Interviewer: What is the target?

Designer: It is bacterial methylglyoxal synthase, possibly just one domain of it.

Interviewer: And the site?

Designer: A mostly helical surface that mixes hydrophobic side chains with charged ones, many of them positive. All structures here are computed, and so is every verdict on whether binding rises, falls or holds; nothing is measured.

Interviewer: The target sequence is MNIALIAHDAKKKLMQNFCIAYRGILSKNDLYATGTTGRLIEEVTNLSVHKYLAGHLGGAQQLGAAIEHNEIDLVIFLRDPLTVKSHEPDVNNVMTLCDMHNIPVATNLASAELLIKSLDRGDLEWREMYK

The starting design, an 80-residue minibinder, is DEAERIAQMIDELDRITDPAEARRLMRRILRAIQEYARRARADPDATENDLANIQLLIGALDDLADERGNEDIQEGLRQI

In silico complex, binder last:
């Protein structure tokens, strides 16, 4: 399954810890991230991550295109609910694109844990029927 | 970073096949989570990220303990 991983700056450390704790599940899948998030994940894990550009340099648009073309199966976007920074990727745009293909999206850690465990049980295998 | 250190211990546990070694490491991880939670609870500067890290570590250890049938570890996690 293709998993997209993205985090606002304030959540990048939490994303690193998530990827460390769930490395066993994540390593069985194909991982995609914006350049900064992807490098930070690889810094603390031995996971192989396909990296788009940094989010402020067009990486969010690259991820959006992959979602729009139904190439992503699960999105984990750890958002900072307090951010007003214009340089950070817009979670609402990502959610809209996910809705177009019924793609599950988590915006916080509790949702991410539920979805990654559900994915590991095979609960998203129905997506293979429509690709 | 204490949350990262504990997460690395959980990653190490996932690769252990010897049940006795796994039980020893699970107890070390449980104690580390308990101490981290105690310190965060006493710290007036603790943030929502500290609480999220505690939840992450509890959930990840509980998942591995459940898979291995270690009910004493799961009970300890519920007490945090």

How do they meet?

Designer: The binder's first helix lies along the target's K13, I20 and R23. Its third helix runs from the target's K11 to K117, with binder L56 nestled among N17, F18, A21, Y22, L109 and E113. Each mutant is built on, and compared with, the best design so far.

Interviewer: What happens with I to E at position 10 of the binder?

Designer: That is predicted to be damaging. I10 only grazes the target's A21, yet the mutant has no reliable pose. Perhaps isoleucine supports the binder's own core, where a charge would be costly.

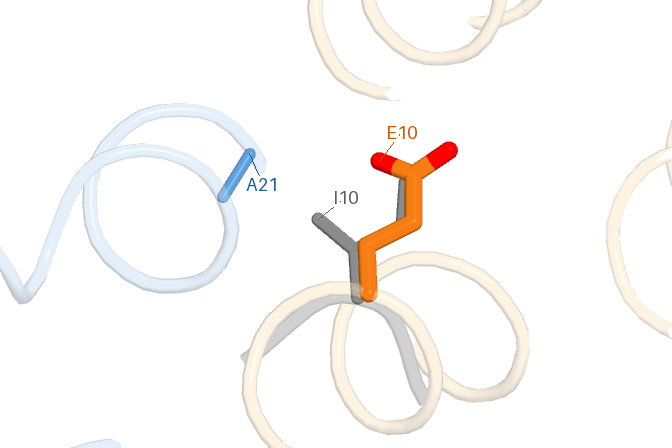
I to E at position 10 near target A21, with the old side chain gray, the new one orange and target residues blue. In every panel, a dashed line is a polar contact in that particular model; the text follows the consensus of the predictions, so the two can differ.

Interviewer: And Q to K at position 55?

Designer: The prediction is again damaging. Q55, on the third helix, brushes the target's E113. Lysine might seem a natural partner for that acid, but no dependable pose emerges to show a pairing.

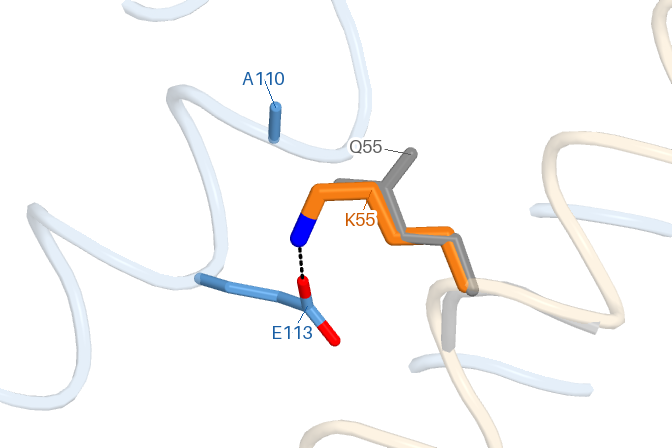
Q to K at position 55, with target A110 and E113.

Interviewer: Take A to L at position 7, L to M at 56 and D to Q at 63 together.

Designer: They are predicted to be severely damaging. The originals rest against the target's I20, the pocket around F18 and Y22, and K117, respectively. The mutant cannot be placed with confidence, and no single substitution can be blamed.

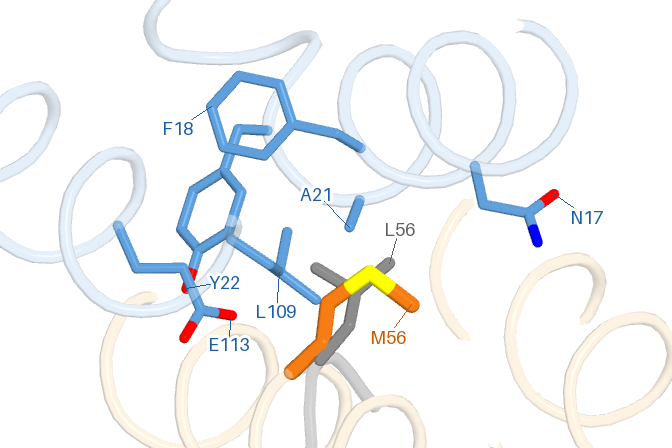
L to M at position 56, with target N17, F18, A21, Y22, L109 and E113.

Interviewer: What about G to F at position 59?

Designer: It is predicted to be tolerated. Glycine hardly reaches the target's Y22 and K117, while phenylalanine leans on E113. There seems to be room for a ring, though it earns nothing, so glycine stays.

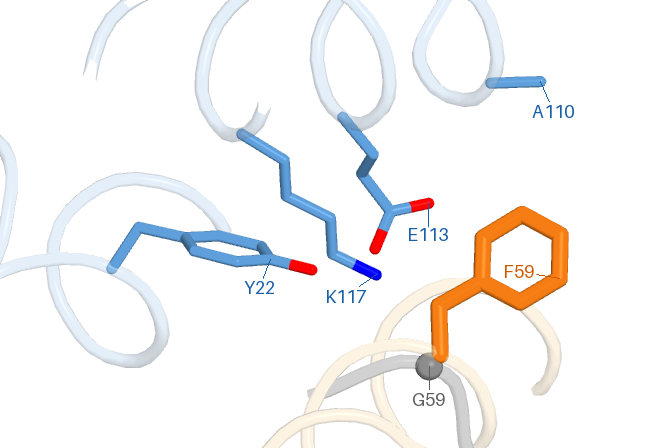
G to F at position 59, with target Y22, A110, E113 and K117.

Interviewer: D to N at position 11?

Designer: This substitution is predicted to be damaging. D11, on the first helix, forms a salt bridge with the target's R23. Asparagine still packs there and makes a hydrogen bond, but lacks the charge, which suggests the charge itself matters.

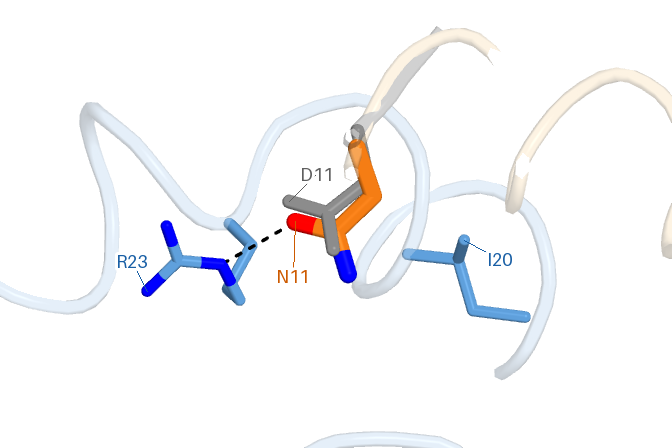
D to N at position 11, with target I20 and R23.

Interviewer: How does Q to R at position 55 fare?

Designer: It comes out as damaging in the prediction. Arginine settles against the target's A110 without pairing with E113. Given the lysine result, a long positive side chain seems a poor fit here.

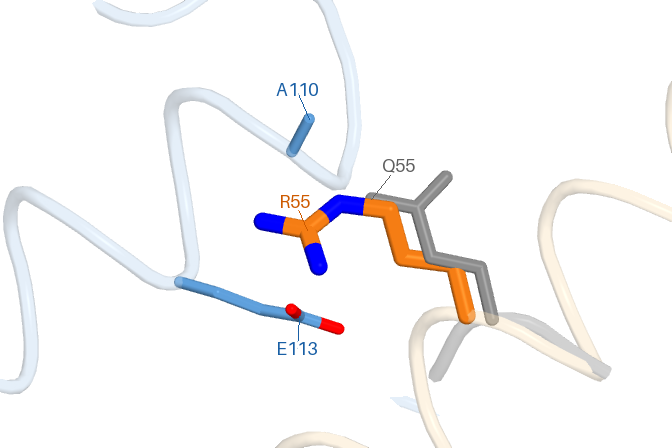
Q to R at position 55, with target A110 and E113.

Interviewer: And Q to Y at position 8?

Designer: Tyrosine is predicted to be advantageous, and this mutant becomes the best design so far. Like glutamine, it lies on the target's I20 and hydrogen-bonds to the backbone of V44, while binder L56 loses touch with A21. Those contacts don't explain the gain, although a rigid ring may cover I20 better.

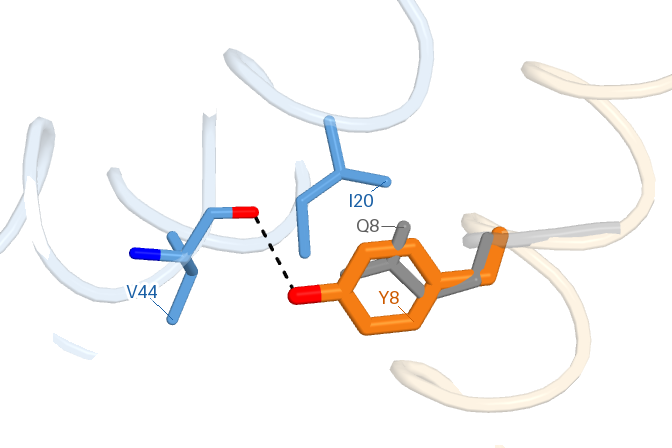
Q to Y at position 8, with target I20 and V44.

Interviewer: What of A to R at position 42?

Designer: Predicted binding is essentially unchanged, so it is tolerated but not kept. The position is on the second helix, and neither side chain makes lasting contact with the target.

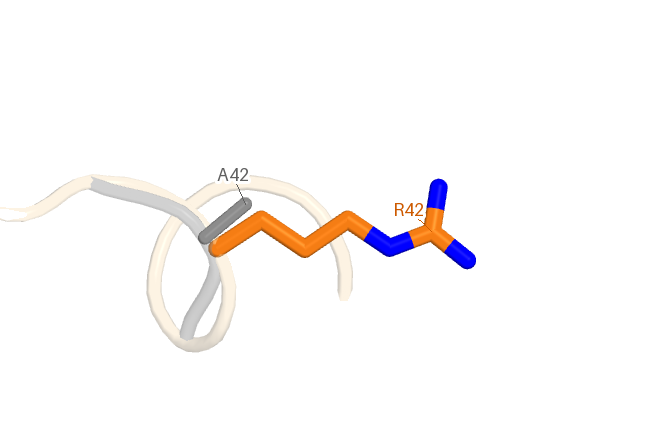
A to R at position 42, with no target residue near enough to draw.

Interviewer: Suppose we combine A to G at position 7, R to F at 15 and E to D at 48.

Designer: That set is predicted to be highly damaging. Beforehand, A7 touches the target's I20, R15 sits near the like-charged R23, and E48 skims K11 and P81. Afterwards there is no trustworthy pose. Glycine can weaken a helix, but its share of the loss is unknown.

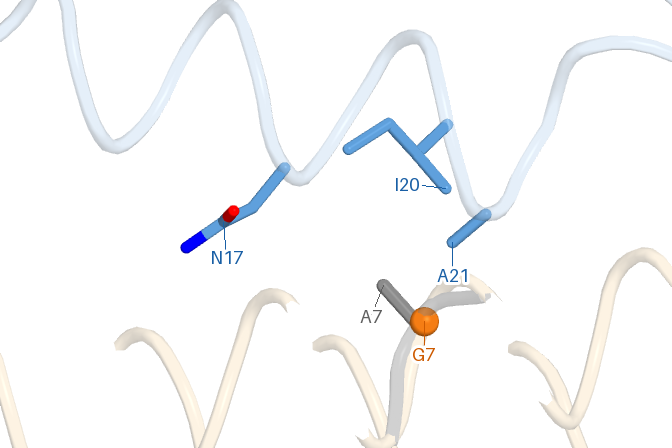
A to G at position 7, with the mutant laid onto the earlier design's pose beside target N17, I20 and A21.

Interviewer: And A to L at position 7, T to S at 47 and N to D at 49?

Designer: A strongly damaging effect is predicted. Leucine extends beyond the target's I20 to N17 and A21, and loop position 47 stays out of contact. D49 forms a salt bridge with K11, but gives up asparagine's packing on L14 and hydrogen bond to the A10 backbone. Binder G59 and A60 also lose backbone hydrogen bonds. Crowding or those lost bonds could be responsible.

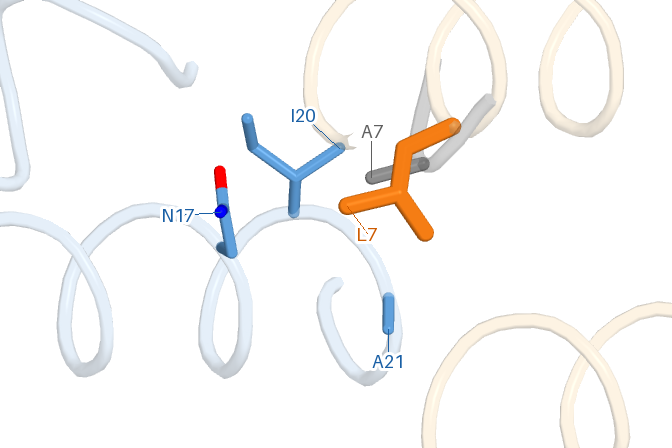
A to L at position 7, with target N17, I20 and A21.

Interviewer: What does D to Y at position 63 do?

Designer: It is predicted to be highly advantageous, and is carried forward. Aspartate packs only against the target's K117. Tyrosine keeps that contact, reaches I25 and hydrogen-bonds to D120, although binder L56 leaves E113. The ring probably suits this patch by covering greasy surface while offering its hydroxyl to an acid.

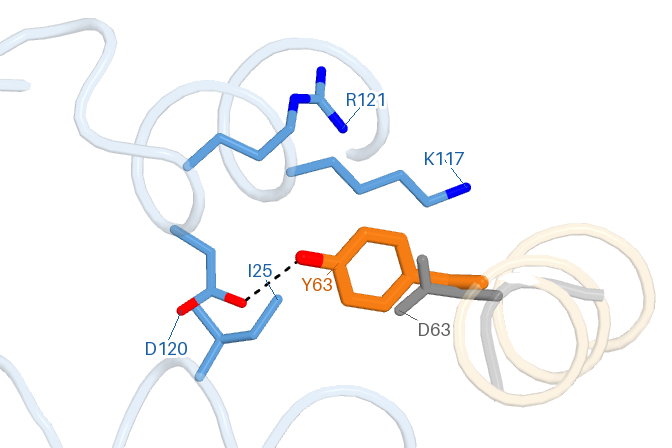
D to Y at position 63, with target I25, K117, D120 and R121.

Interviewer: E to R at position 4?

Designer: The reversal is predicted to be tolerated, with no real gain, and is not adopted. Arginine trades a salt bridge with the target's K13 for hydrogen bonds to Q16 and N17, still touching I20. Binder D1 loses its K13 bridge too. The exchanges appear to balance.

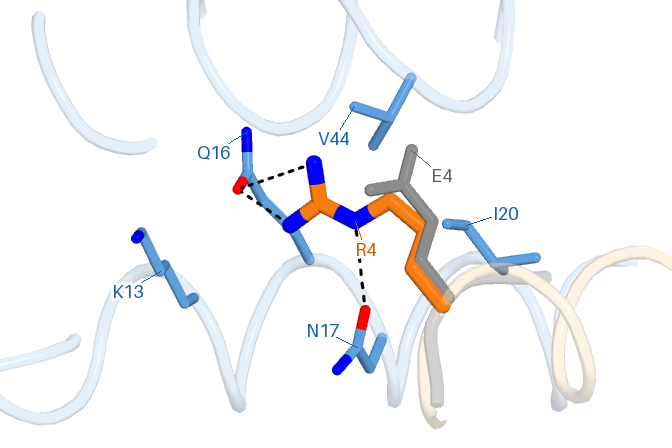
E to R at position 4, with target K13, Q16, N17, I20 and V44.

Interviewer: What if E to R at position 4 comes with M to A at 26 and E to K at 67?

Designer: Together they are predicted to be advantageous, and all three enter the best design so far. R4 behaves as before, and position 26 has no lasting target contact either way. At 67, a salt bridge replaces a like-charge encounter with the target's D120, though lysine now lies near K28. That is a plausible source of the gain, but it is never tested alone.

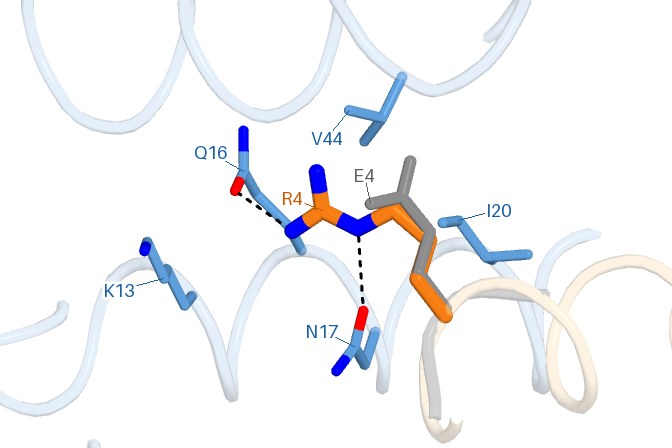
E to R at position 4, with target K13, Q16, N17, I20 and V44.

Interviewer: And R to M at position 4?

Designer: Methionine is predicted to be tolerated, with little difference, so arginine remains. Hydrogen bonds to the target's Q16 and N17 give way to packing on K13, I20 and V44. Glutamate, arginine and methionine all reach I20, so length may count for more than charge.

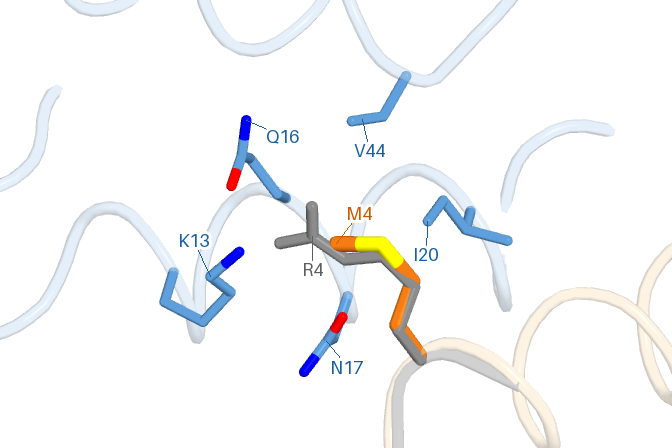
R to M at position 4, with target K13, Q16, N17, I20 and V44.

Interviewer: How about R to M at position 4, A to L at 7 and E to D at 48?

Designer: This mutant is predicted to be damaging. M4 touches only the target's I20, L7 again spreads to N17 and A21, and the shorter D48 loses the salt bridge with K11. Binder N49 loses its hydrogen bonds, and K67 its bridge. Since methionine alone is tolerated, suspicion falls on the other two or the combination.

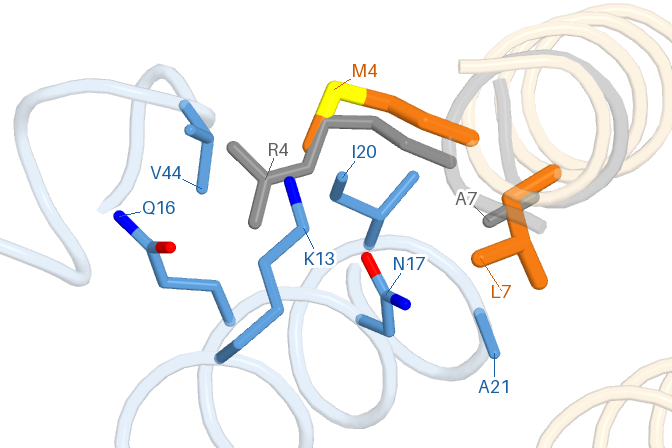
R to M at position 4 and A to L at 7, with target K13, Q16, N17, I20, A21 and V44.

Interviewer: And A to T at position 3, E to F at 48 and L to T at 56?

Designer: The predicted effect is very damaging. T3 makes closer contact with the target's N17, but F48 abandons K11. T56 keeps F18 and Y22 and hydrogen-bonds to E113, while losing N17, A21 and L109. An underfilled pocket and a missing salt bridge may both contribute.

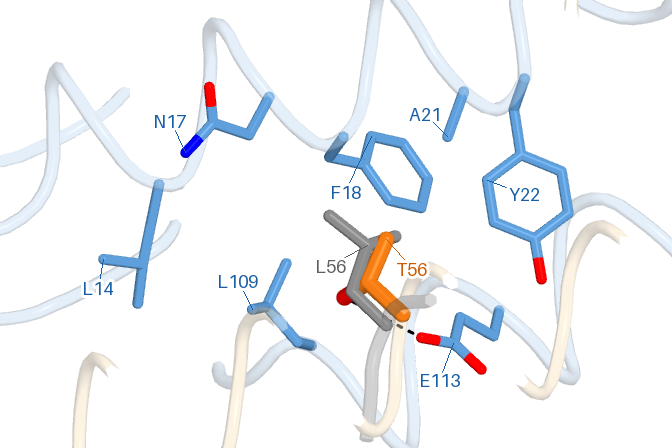
L to T at position 56, with target L14, N17, F18, A21, Y22, L109 and E113.

Interviewer: What about D to P at position 11, E to D at 48 and Q to F at 55?

Designer: These are predicted to be badly damaging. The salt bridges to the target's R23 and K11 disappear. Q55 by now packs on L109 and A110, whereas phenylalanine merely skims L109 and E113. Proline may also distort the first helix, but the effects cannot be separated.

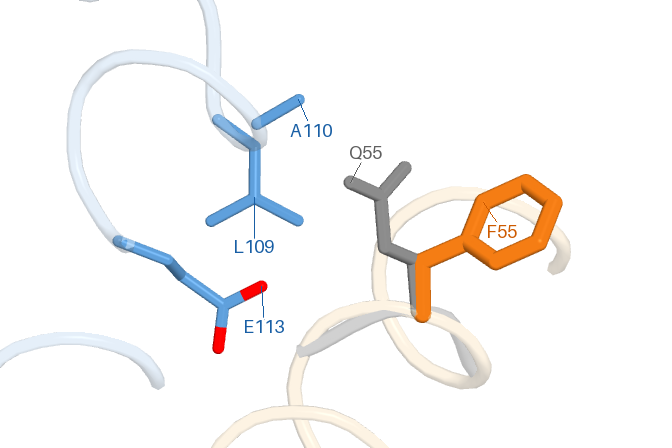
Q to F at position 55, with target L109, A110 and E113.

Interviewer: Which design is best overall?

Designer: The one carrying R4, Y8, A26, Y63 and K67. It is predicted to bind far better than the start, with a confidently modelled interface.

Its sequence is DEARRIAYMIDELDRITDPAEARRLARRILRAIQEYARRARADPDATENDLANIQLLIGALDYLADKRGNEDIQEGLRQI

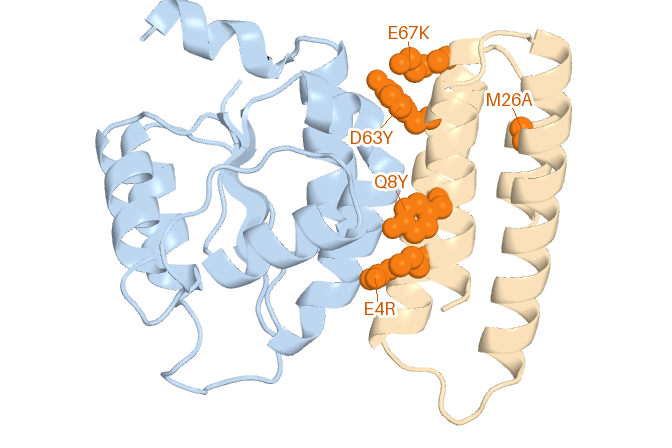
The whole final complex, with the target pale blue, the binder pale orange and side chains that differ from the start as orange spheres.

Interviewer: So what does this target want from a binder?

Designer: The predictions most clearly favor tyrosine at binder position 63, reaching the target's I25, K117 and D120, tyrosine at 8 over I20, and a negative charge at 11 facing R23. On evidence from combined substitutions only, they also favor leucine filling the pocket at 56, alanine at 7, glutamate at 48 and asparagine at 49 near K11, and lysine at 67 beside D120. Positions 4, 42 and 59 allow some latitude. They argue against glutamate at 10, lysine or arginine at 55, and removing the charge at 11.